Biochemist: Our starting design is a 66-residue minibinder against a DUF5405 domain-containing protein from Enterobacterales.

Target: MIMEISIGDKYVITADQYQYVLQERKTKKEGKDAGGEYLSNIGYFPKLSQLIVRLCHLEVMTSDVQTLQAVEQHIARLSMEIETAFRSEVEVS

Starting design: PEAEARRFGRNFRKYTRRLERKHGGRYARIFRLLASYYRLLAAATGEDPYDDDDLDVLYFFVARLP

The predicted pose of the binder on its target:
């Protein structure tokens, strides 16, 4: 069984018996299926910490964040999104 | 299992203090947040929440922040 954890409406974490997969929700802009959502594969990680670091890089280091205070705020927001996803998964099952 | 948890706790505190001394309290707070995220996700996915290798990765990420 593959577990799927949504982080906000942008990211999905899935896990199998071998590794973690980080994916991004995207919307097709052009083509016959314009407006359809799909998951774009960001990467595969043998350790959860590596996935967490990549997610932080995507949200923090590729934006215009220039202060450590802003970095802390972004990481705190990700914490709340992860906690929310975890609570939703636990309560549904 | 319990020995791993104790070792993890010692390493977590050591890293937190080192970050605070060398970089400042905000670095230590960020590291604490990331360690909490790791443990929550590890529990949700069935991974060991006391993996020192995972903690090392988080520490080096925080230590290299600008």
């Amino acid at each position: 069984m593959i577990m799927e954890i949504s982080i906000g409406d942008k990211y999905v974490i899935t896990a199998d018996q071998y590794q973690y997969v980080l994916q991004e929700r995207k919307t097709k802009k052009e083509g016959k299926d314009a407006g359809g959502e799909y998951l774009s594969n960001i990467g595969y990680f043998p350790k959860l910490s590596q996935l967490i670091v990549r997610l932080c890089h995507l949200e923090v280091m590729t934006s215009d964040v220039q202060t450590l205070q802003a970095v802390e705020q972004h990481i705190a927001r990700l914490s709340m999104e992860i906690e929310t996803a975890f609570r939703s998964e636990v309560e549904v099952s | 299992p319990e020995a791993e948890a104790r070792r993890f706790g010692r390493n977590f505190r050591k890293y937190t203090r080192r970050l605070e001394r060398k970089h400042g309290g905000r670095y230590a707070r960020i590291f604490r947040l990331l360690a909490s995220y790791y443990r929550l996700l590890a529990a949700a996915t069935g991974e060991d929440p006391y993996d020192d290798d995972d903690l090392d990765v988080l520490y080096f990420f925080v230590a290299r922040l600008p």

How does it sit?

Structural biologist: The structures are modeled, so every effect on binding is a prediction, not a measurement. The binder's second helix lays L33, Y37, L40 and L41 across a largely hydrophobic surface that includes target I52, I75, I82 and F86. Its third helix covers target S49 and V53. Binder R26 and R29 form salt bridges with target E72, as do binder D51 and D54 with target K47.

Biochemist: What does the binder mutation Y37M do?

Structural biologist: It is predicted to improve binding greatly and becomes the baseline. Methionine gives up a hydrogen bond to the target S79 backbone but still touches target I52, I75, L78, S79 and I82. A flexible, nonpolar chain probably fits this hollow better.

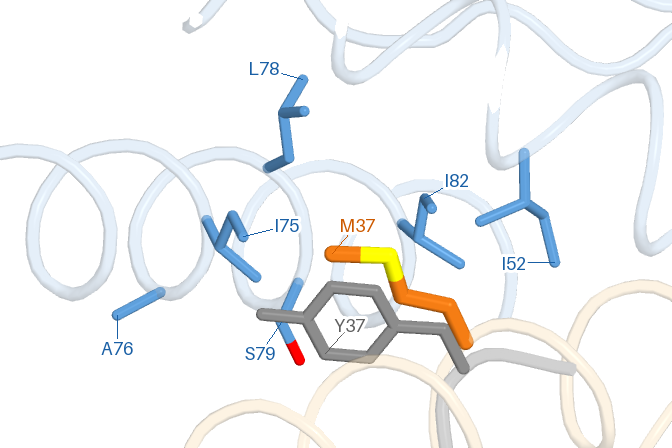
Y37M near target I52, I75 and I82, with the old side chain gray, the new one orange and target residues blue. Throughout, dashed lines are the polar contacts of just the one model drawn; the text follows the consensus of the predictions, so the two can differ.

Biochemist: And L33M/L41F/D54S?

Structural biologist: Expect sharply reduced affinity. Position 33 keeps its partners, but F41 trades target I5 and I52 for F86. Serine at 54 loses the salt bridge to target K47 and the hydrogen bonds to target S49. Either loss could matter.

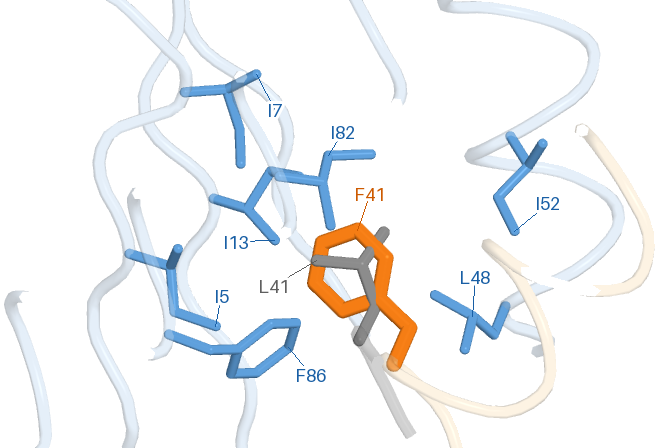
L41F among target I5, I13, I52 and F86.

Biochemist: What about K22T/F61W/P66Q?

Structural biologist: This variant is expected to enhance affinity, and all three mutations join the baseline. In helix 3, tryptophan keeps target V53 and C56 while exchanging H57 for I75. Positions 22 and 66 hardly engage the target, so the larger ring is the likeliest cause, though it isn't tested alone.

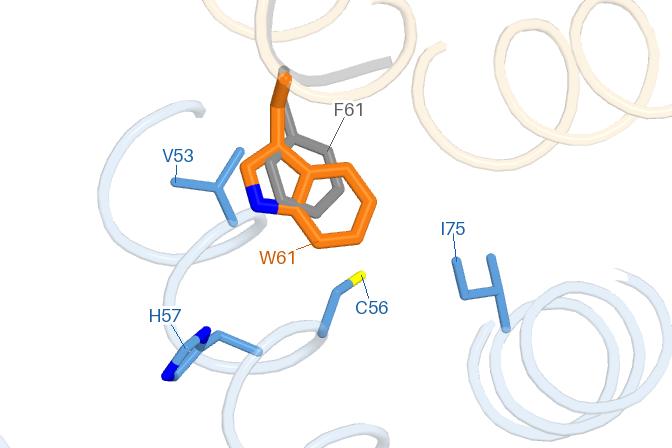
F61W with target V53, C56, H57 and I75.

Biochemist: How does S36H/A42E/T45S fare?

Structural biologist: It is predicted to impair binding severely. No reliable bound arrangement emerges, so there are no new contacts to read. In the baseline, T45 rests against target A15 and Y20, while S36 and A42 graze target S79 and L48, respectively. A charge beside that leucine may be unfavorable.

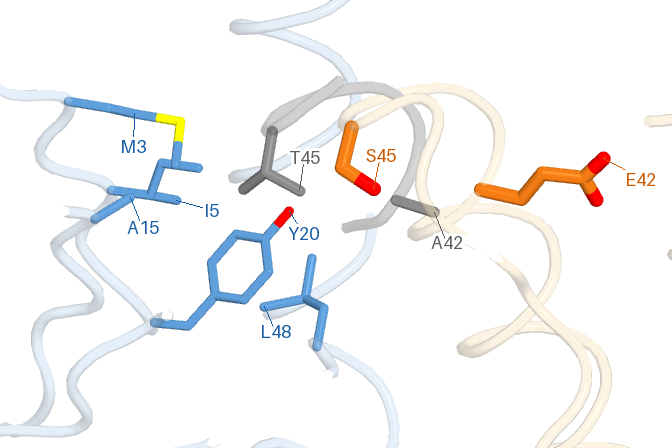
T45S and A42E with target A15, Y20 and L48.

Biochemist: And I30R/S36Q?

Structural biologist: Predicted affinity drops steeply. Q36 stays peripheral. I30 lies against target L68 and E72, whereas arginine hydrogen-bonds to the L68 backbone and reaches I75. Binder R26 and W61 lose packing, suggesting that the long, charged chain disturbs its neighbors.

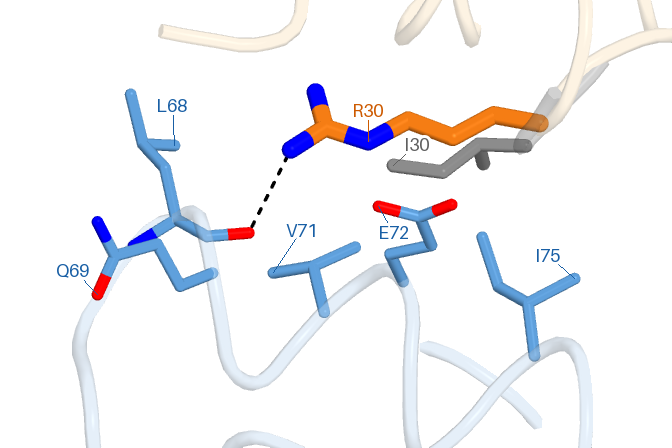
I30R beside target L68, E72 and I75.

Biochemist: What happens with Y15R/M37I/E47R?

Structural biologist: Predicted binding is about the same, so the baseline stays. Position 15 is off the interface, and I37 keeps most of methionine's partners but loses target I75. R47 still touches target Y20, moving its hydrogen bond to the target D16 backbone.

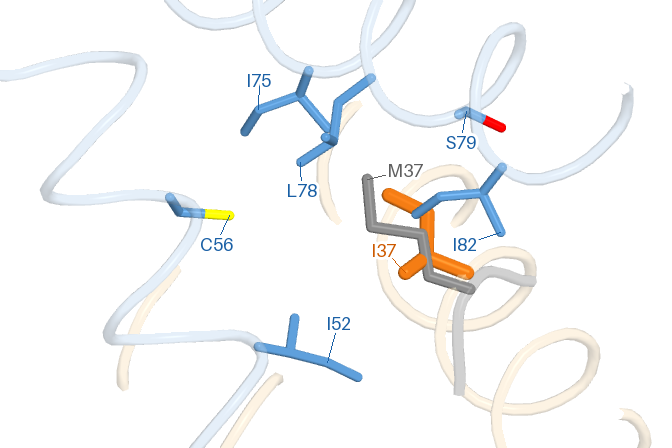
M37I among target I52, I75, L78 and I82.

Biochemist: And L34F/D54E?

Structural biologist: The pair is expected to reduce affinity substantially. Phenylalanine presses on target C56 and I75, which leucine only brushes, while binder W61 loses C56. E54 still hydrogen-bonds to target S49, but both salt bridges to target K47 disappear.

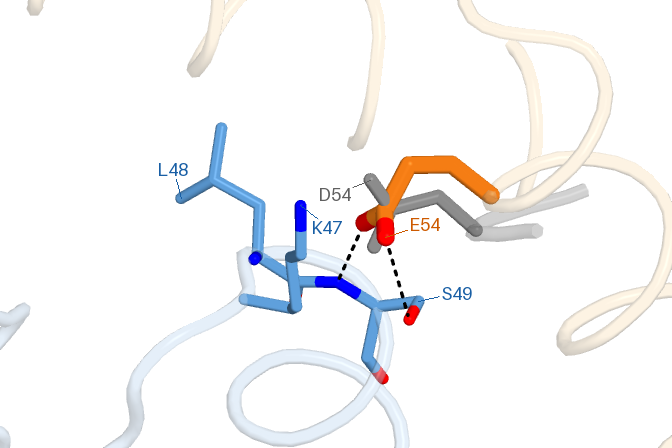
D54E with target K47, L48 and S49.

Biochemist: What about R26I/L40I/D54E?

Structural biologist: Expected affinity is essentially unchanged. Both isoleucines retain the old packing, although position 26 loses its salt bridge to target E72. E54 behaves as before, which points toward crowding by F34 in the previous variant, unless the other mutations compensate here.

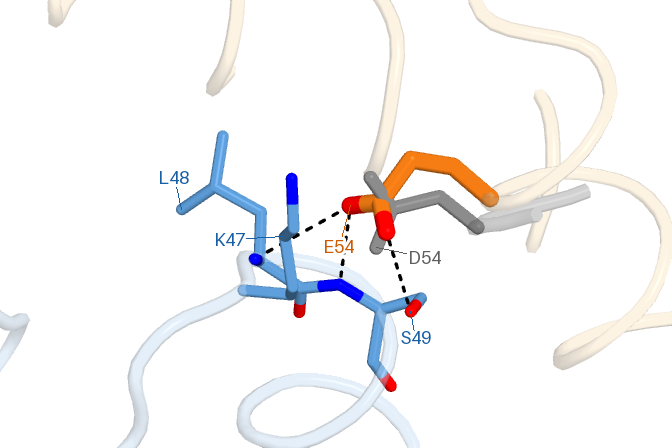
D54E beside target K47, L48 and S49.

Biochemist: And E47Q alone?

Structural biologist: It is predicted to leave binding much as it is. This loop residue still leans on target Y20 but loses its hydrogen bond, which therefore seems dispensable.

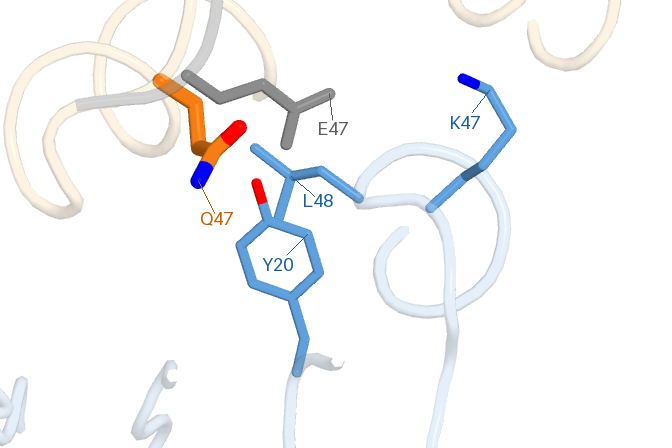
E47Q near target Y20.

Biochemist: What does L41A do?

Structural biologist: It is predicted to impair binding greatly. Leucine reaches from helix 2 into a cluster of target I5, I13, L48, I52 and I82. Alanine meets only target L48 and F86, probably leaving that pocket underfilled.

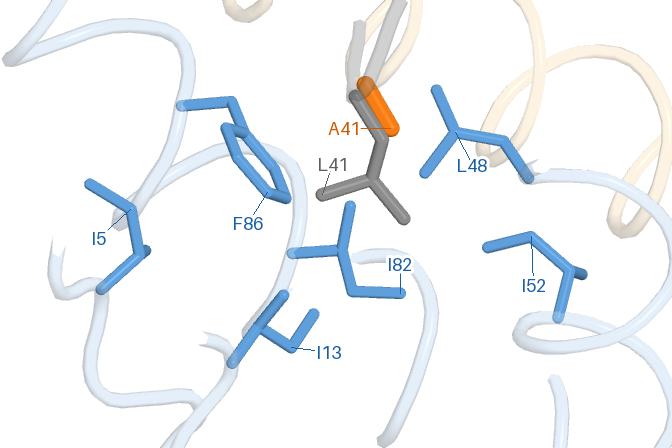
L41A among target I13, L48, I52 and I82.

Biochemist: And L34S?

Structural biologist: That is expected to reduce affinity. Leucine lightly touches target I52, C56 and I75, while serine skims only I52, and binder W61 loses I75. Even loose contact from a nonpolar residue may support neighboring packing.

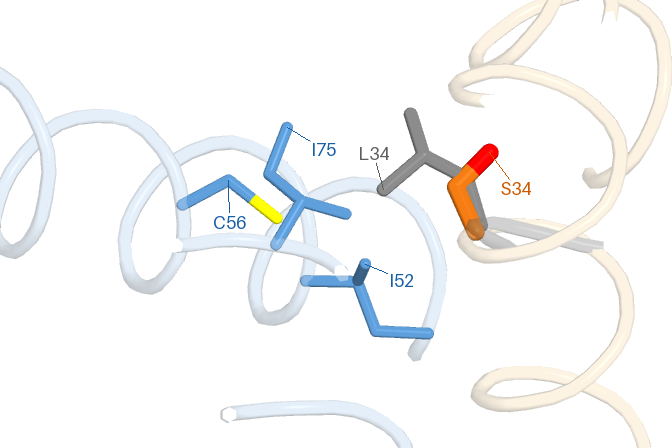
L34S near target I52, C56 and I75.

Biochemist: How about L41N?

Structural biologist: A large loss of affinity is expected, and the binder cannot be placed with confidence. Asparagine is roughly leucine's size, so the likely problem is burying a polar amide among the target's hydrocarbon side chains.

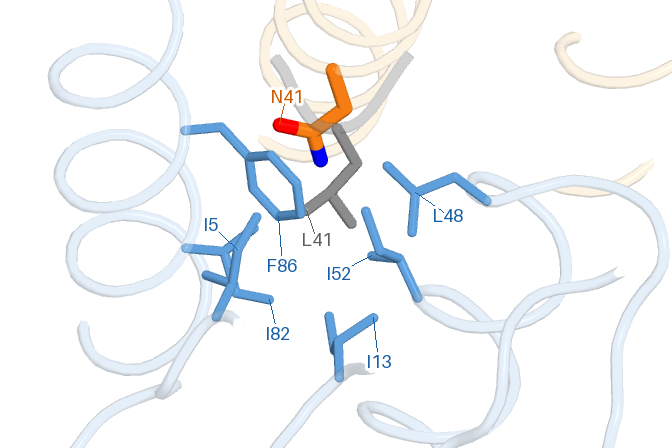
L41N with target I13, L48, I52 and I82.

Biochemist: And M37L/T45M/E47M?

Structural biologist: Predicted binding holds steady. L37 loses target I52, and M47 keeps target Y20 without the hydrogen bond. M45 leaves target A15 and adds I5, I13 and T14, yet this wider reach brings no net gain.

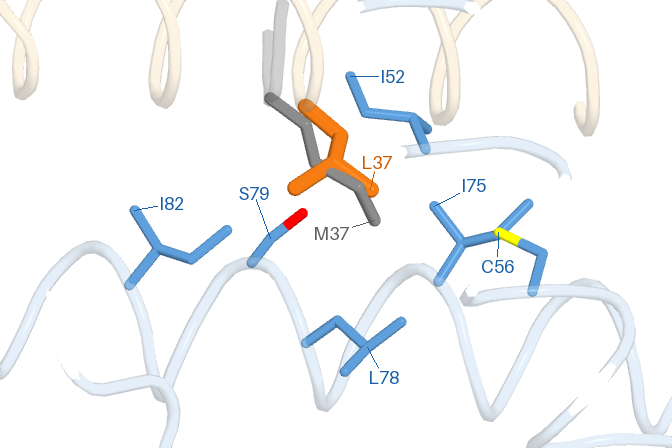
M37L among target I52, I75, L78 and I82.

Biochemist: What about E47I?

Structural biologist: No appreciable change in affinity is expected. Isoleucine sits against target Y20 with no hydrogen bond. Binder D54 also loses its salt bridge to target K47, apparently at little cost.

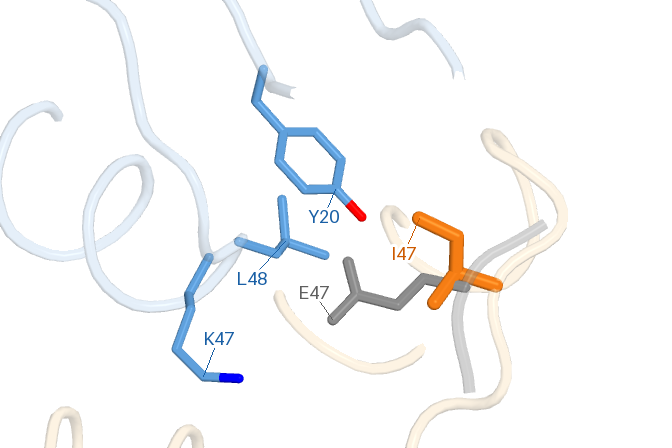
E47I near target Y20 and K47.

Biochemist: And L40F/T45A?

Structural biologist: Together they are predicted to improve binding, and both enter the baseline. F40 releases target I82 but keeps E83 and F86, while A45 shifts from target A15 and Y20 to M3. Binder L34 and Y38 gain packing. Aromatic contact with target F86 or a smaller residue at the helix end could help, but the effects aren't separated.

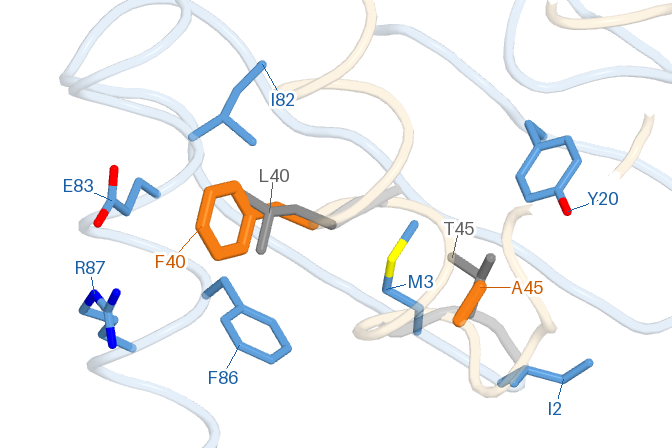
T45A and L40F with target M3, Y20, E83 and F86.

Biochemist: What does A43Q do?

Structural biologist: It is predicted to be neutral for binding. Both side chains touch target F86, suggesting there is spare room at this edge.

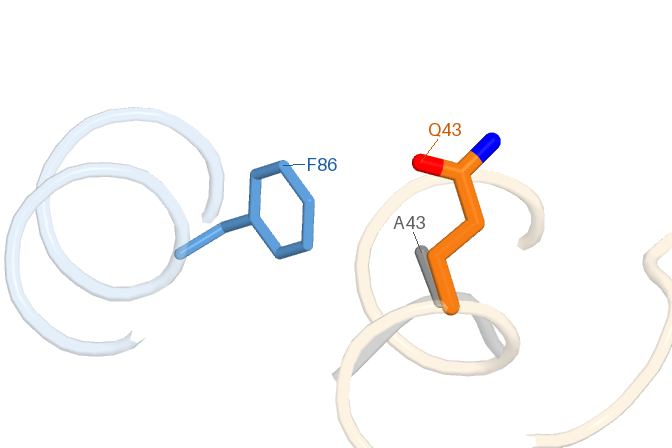
A43Q beside target F86.

Biochemist: And R29G/L33F/Y38W?

Structural biologist: This variant is expected to reduce affinity sharply. Glycine removes a salt bridge to target E72 and may destabilize helix 2. F33 adds target E72 and W38 adds target S49, but binder D54 loses its hydrogen bond to the S49 backbone, perhaps through crowding.

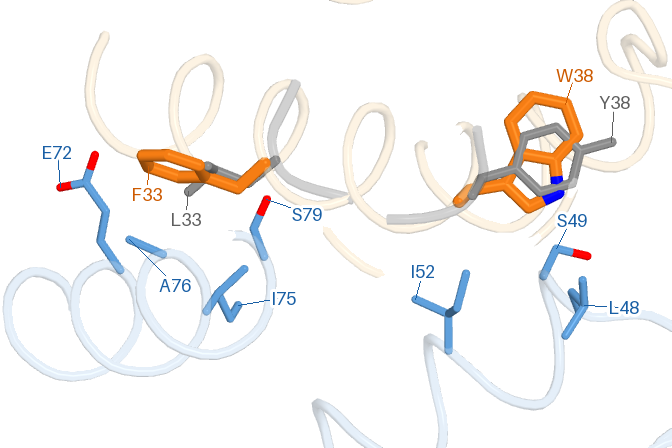
L33F and Y38W with target L48, S49, E72 and I75.

Biochemist: How about S36N?

Structural biologist: Expected affinity stays level. Either residue makes only glancing contact with target S79.

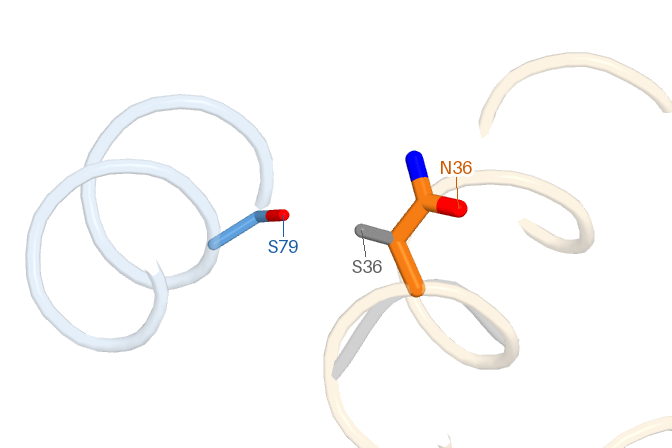
S36N near target S79.

Biochemist: And R26N/D54N/L58N?

Structural biologist: It is predicted to impair binding severely, with no dependable model of the complex. The mutations remove charges beside target E72 and K47, along with a leucine resting on target S49 and I52. Since an earlier variant tolerates losing the salt bridges at 26 and 54, L58N is a plausible but unproven cause.

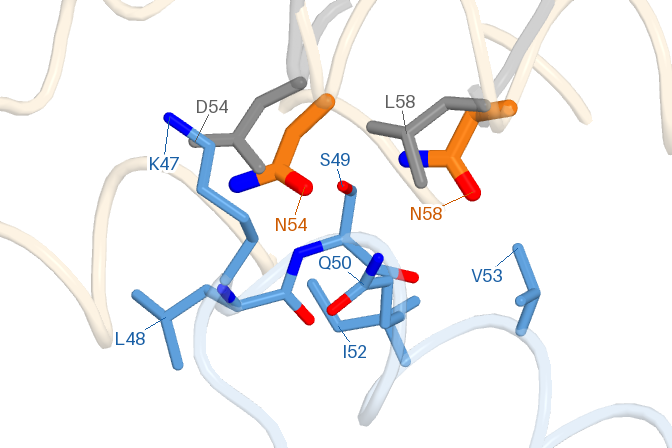
D54N and L58N near target K47, S49 and I52, with the variant laid onto the baseline's pose.

Biochemist: Which design comes out best overall?

Structural biologist: The one carrying K22T/Y37M/L40F/T45A/F61W/P66Q. It is predicted to bind far better than the start, and its interface is modeled confidently.

Final design: PEAEARRFGRNFRKYTRRLERTHGGRYARIFRLLASMYRFLAAAAGEDPYDDDDLDVLYFWVARLQ

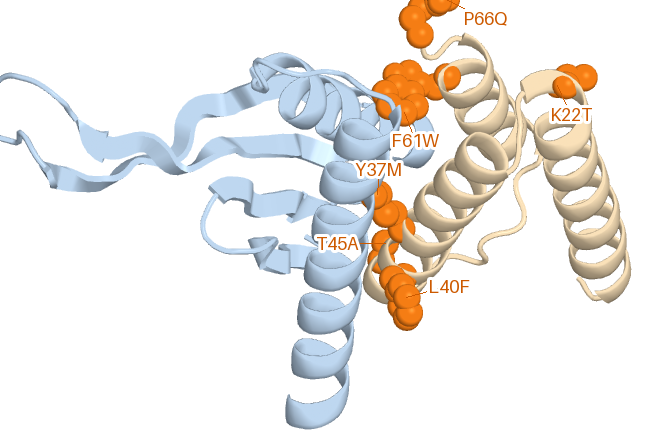
The final complex, with the target pale blue, the binder pale orange and side chains that differ from the start as orange spheres.

Biochemist: So what does this target want from a binder?

Structural biologist: The predictions favor a closely fitted hydrophobic core. At binder position 41 they favor leucine, as smaller and polar replacements fare badly, and so does a variant containing phenylalanine. Position 37 prefers methionine to tyrosine, with isoleucine and leucine tolerated in combinations. Leucine suits 34 and probably 58. W61 near target C56 and I75 is favored, as is F40 near target F86 together with A45, though each arrives with other mutations.

Around that core, the best model keeps binder arginines beside target E72 and hydrogen bonds from binder D54 to target S49. Individual salt bridges seem less important, position 47 accepts varied chemistry, and N36 and Q43 are tolerated. The predictions argue against shrinking the core leucines or making them polar and, less certainly, against adding bulk at binder positions 30, 33, 34 or 38.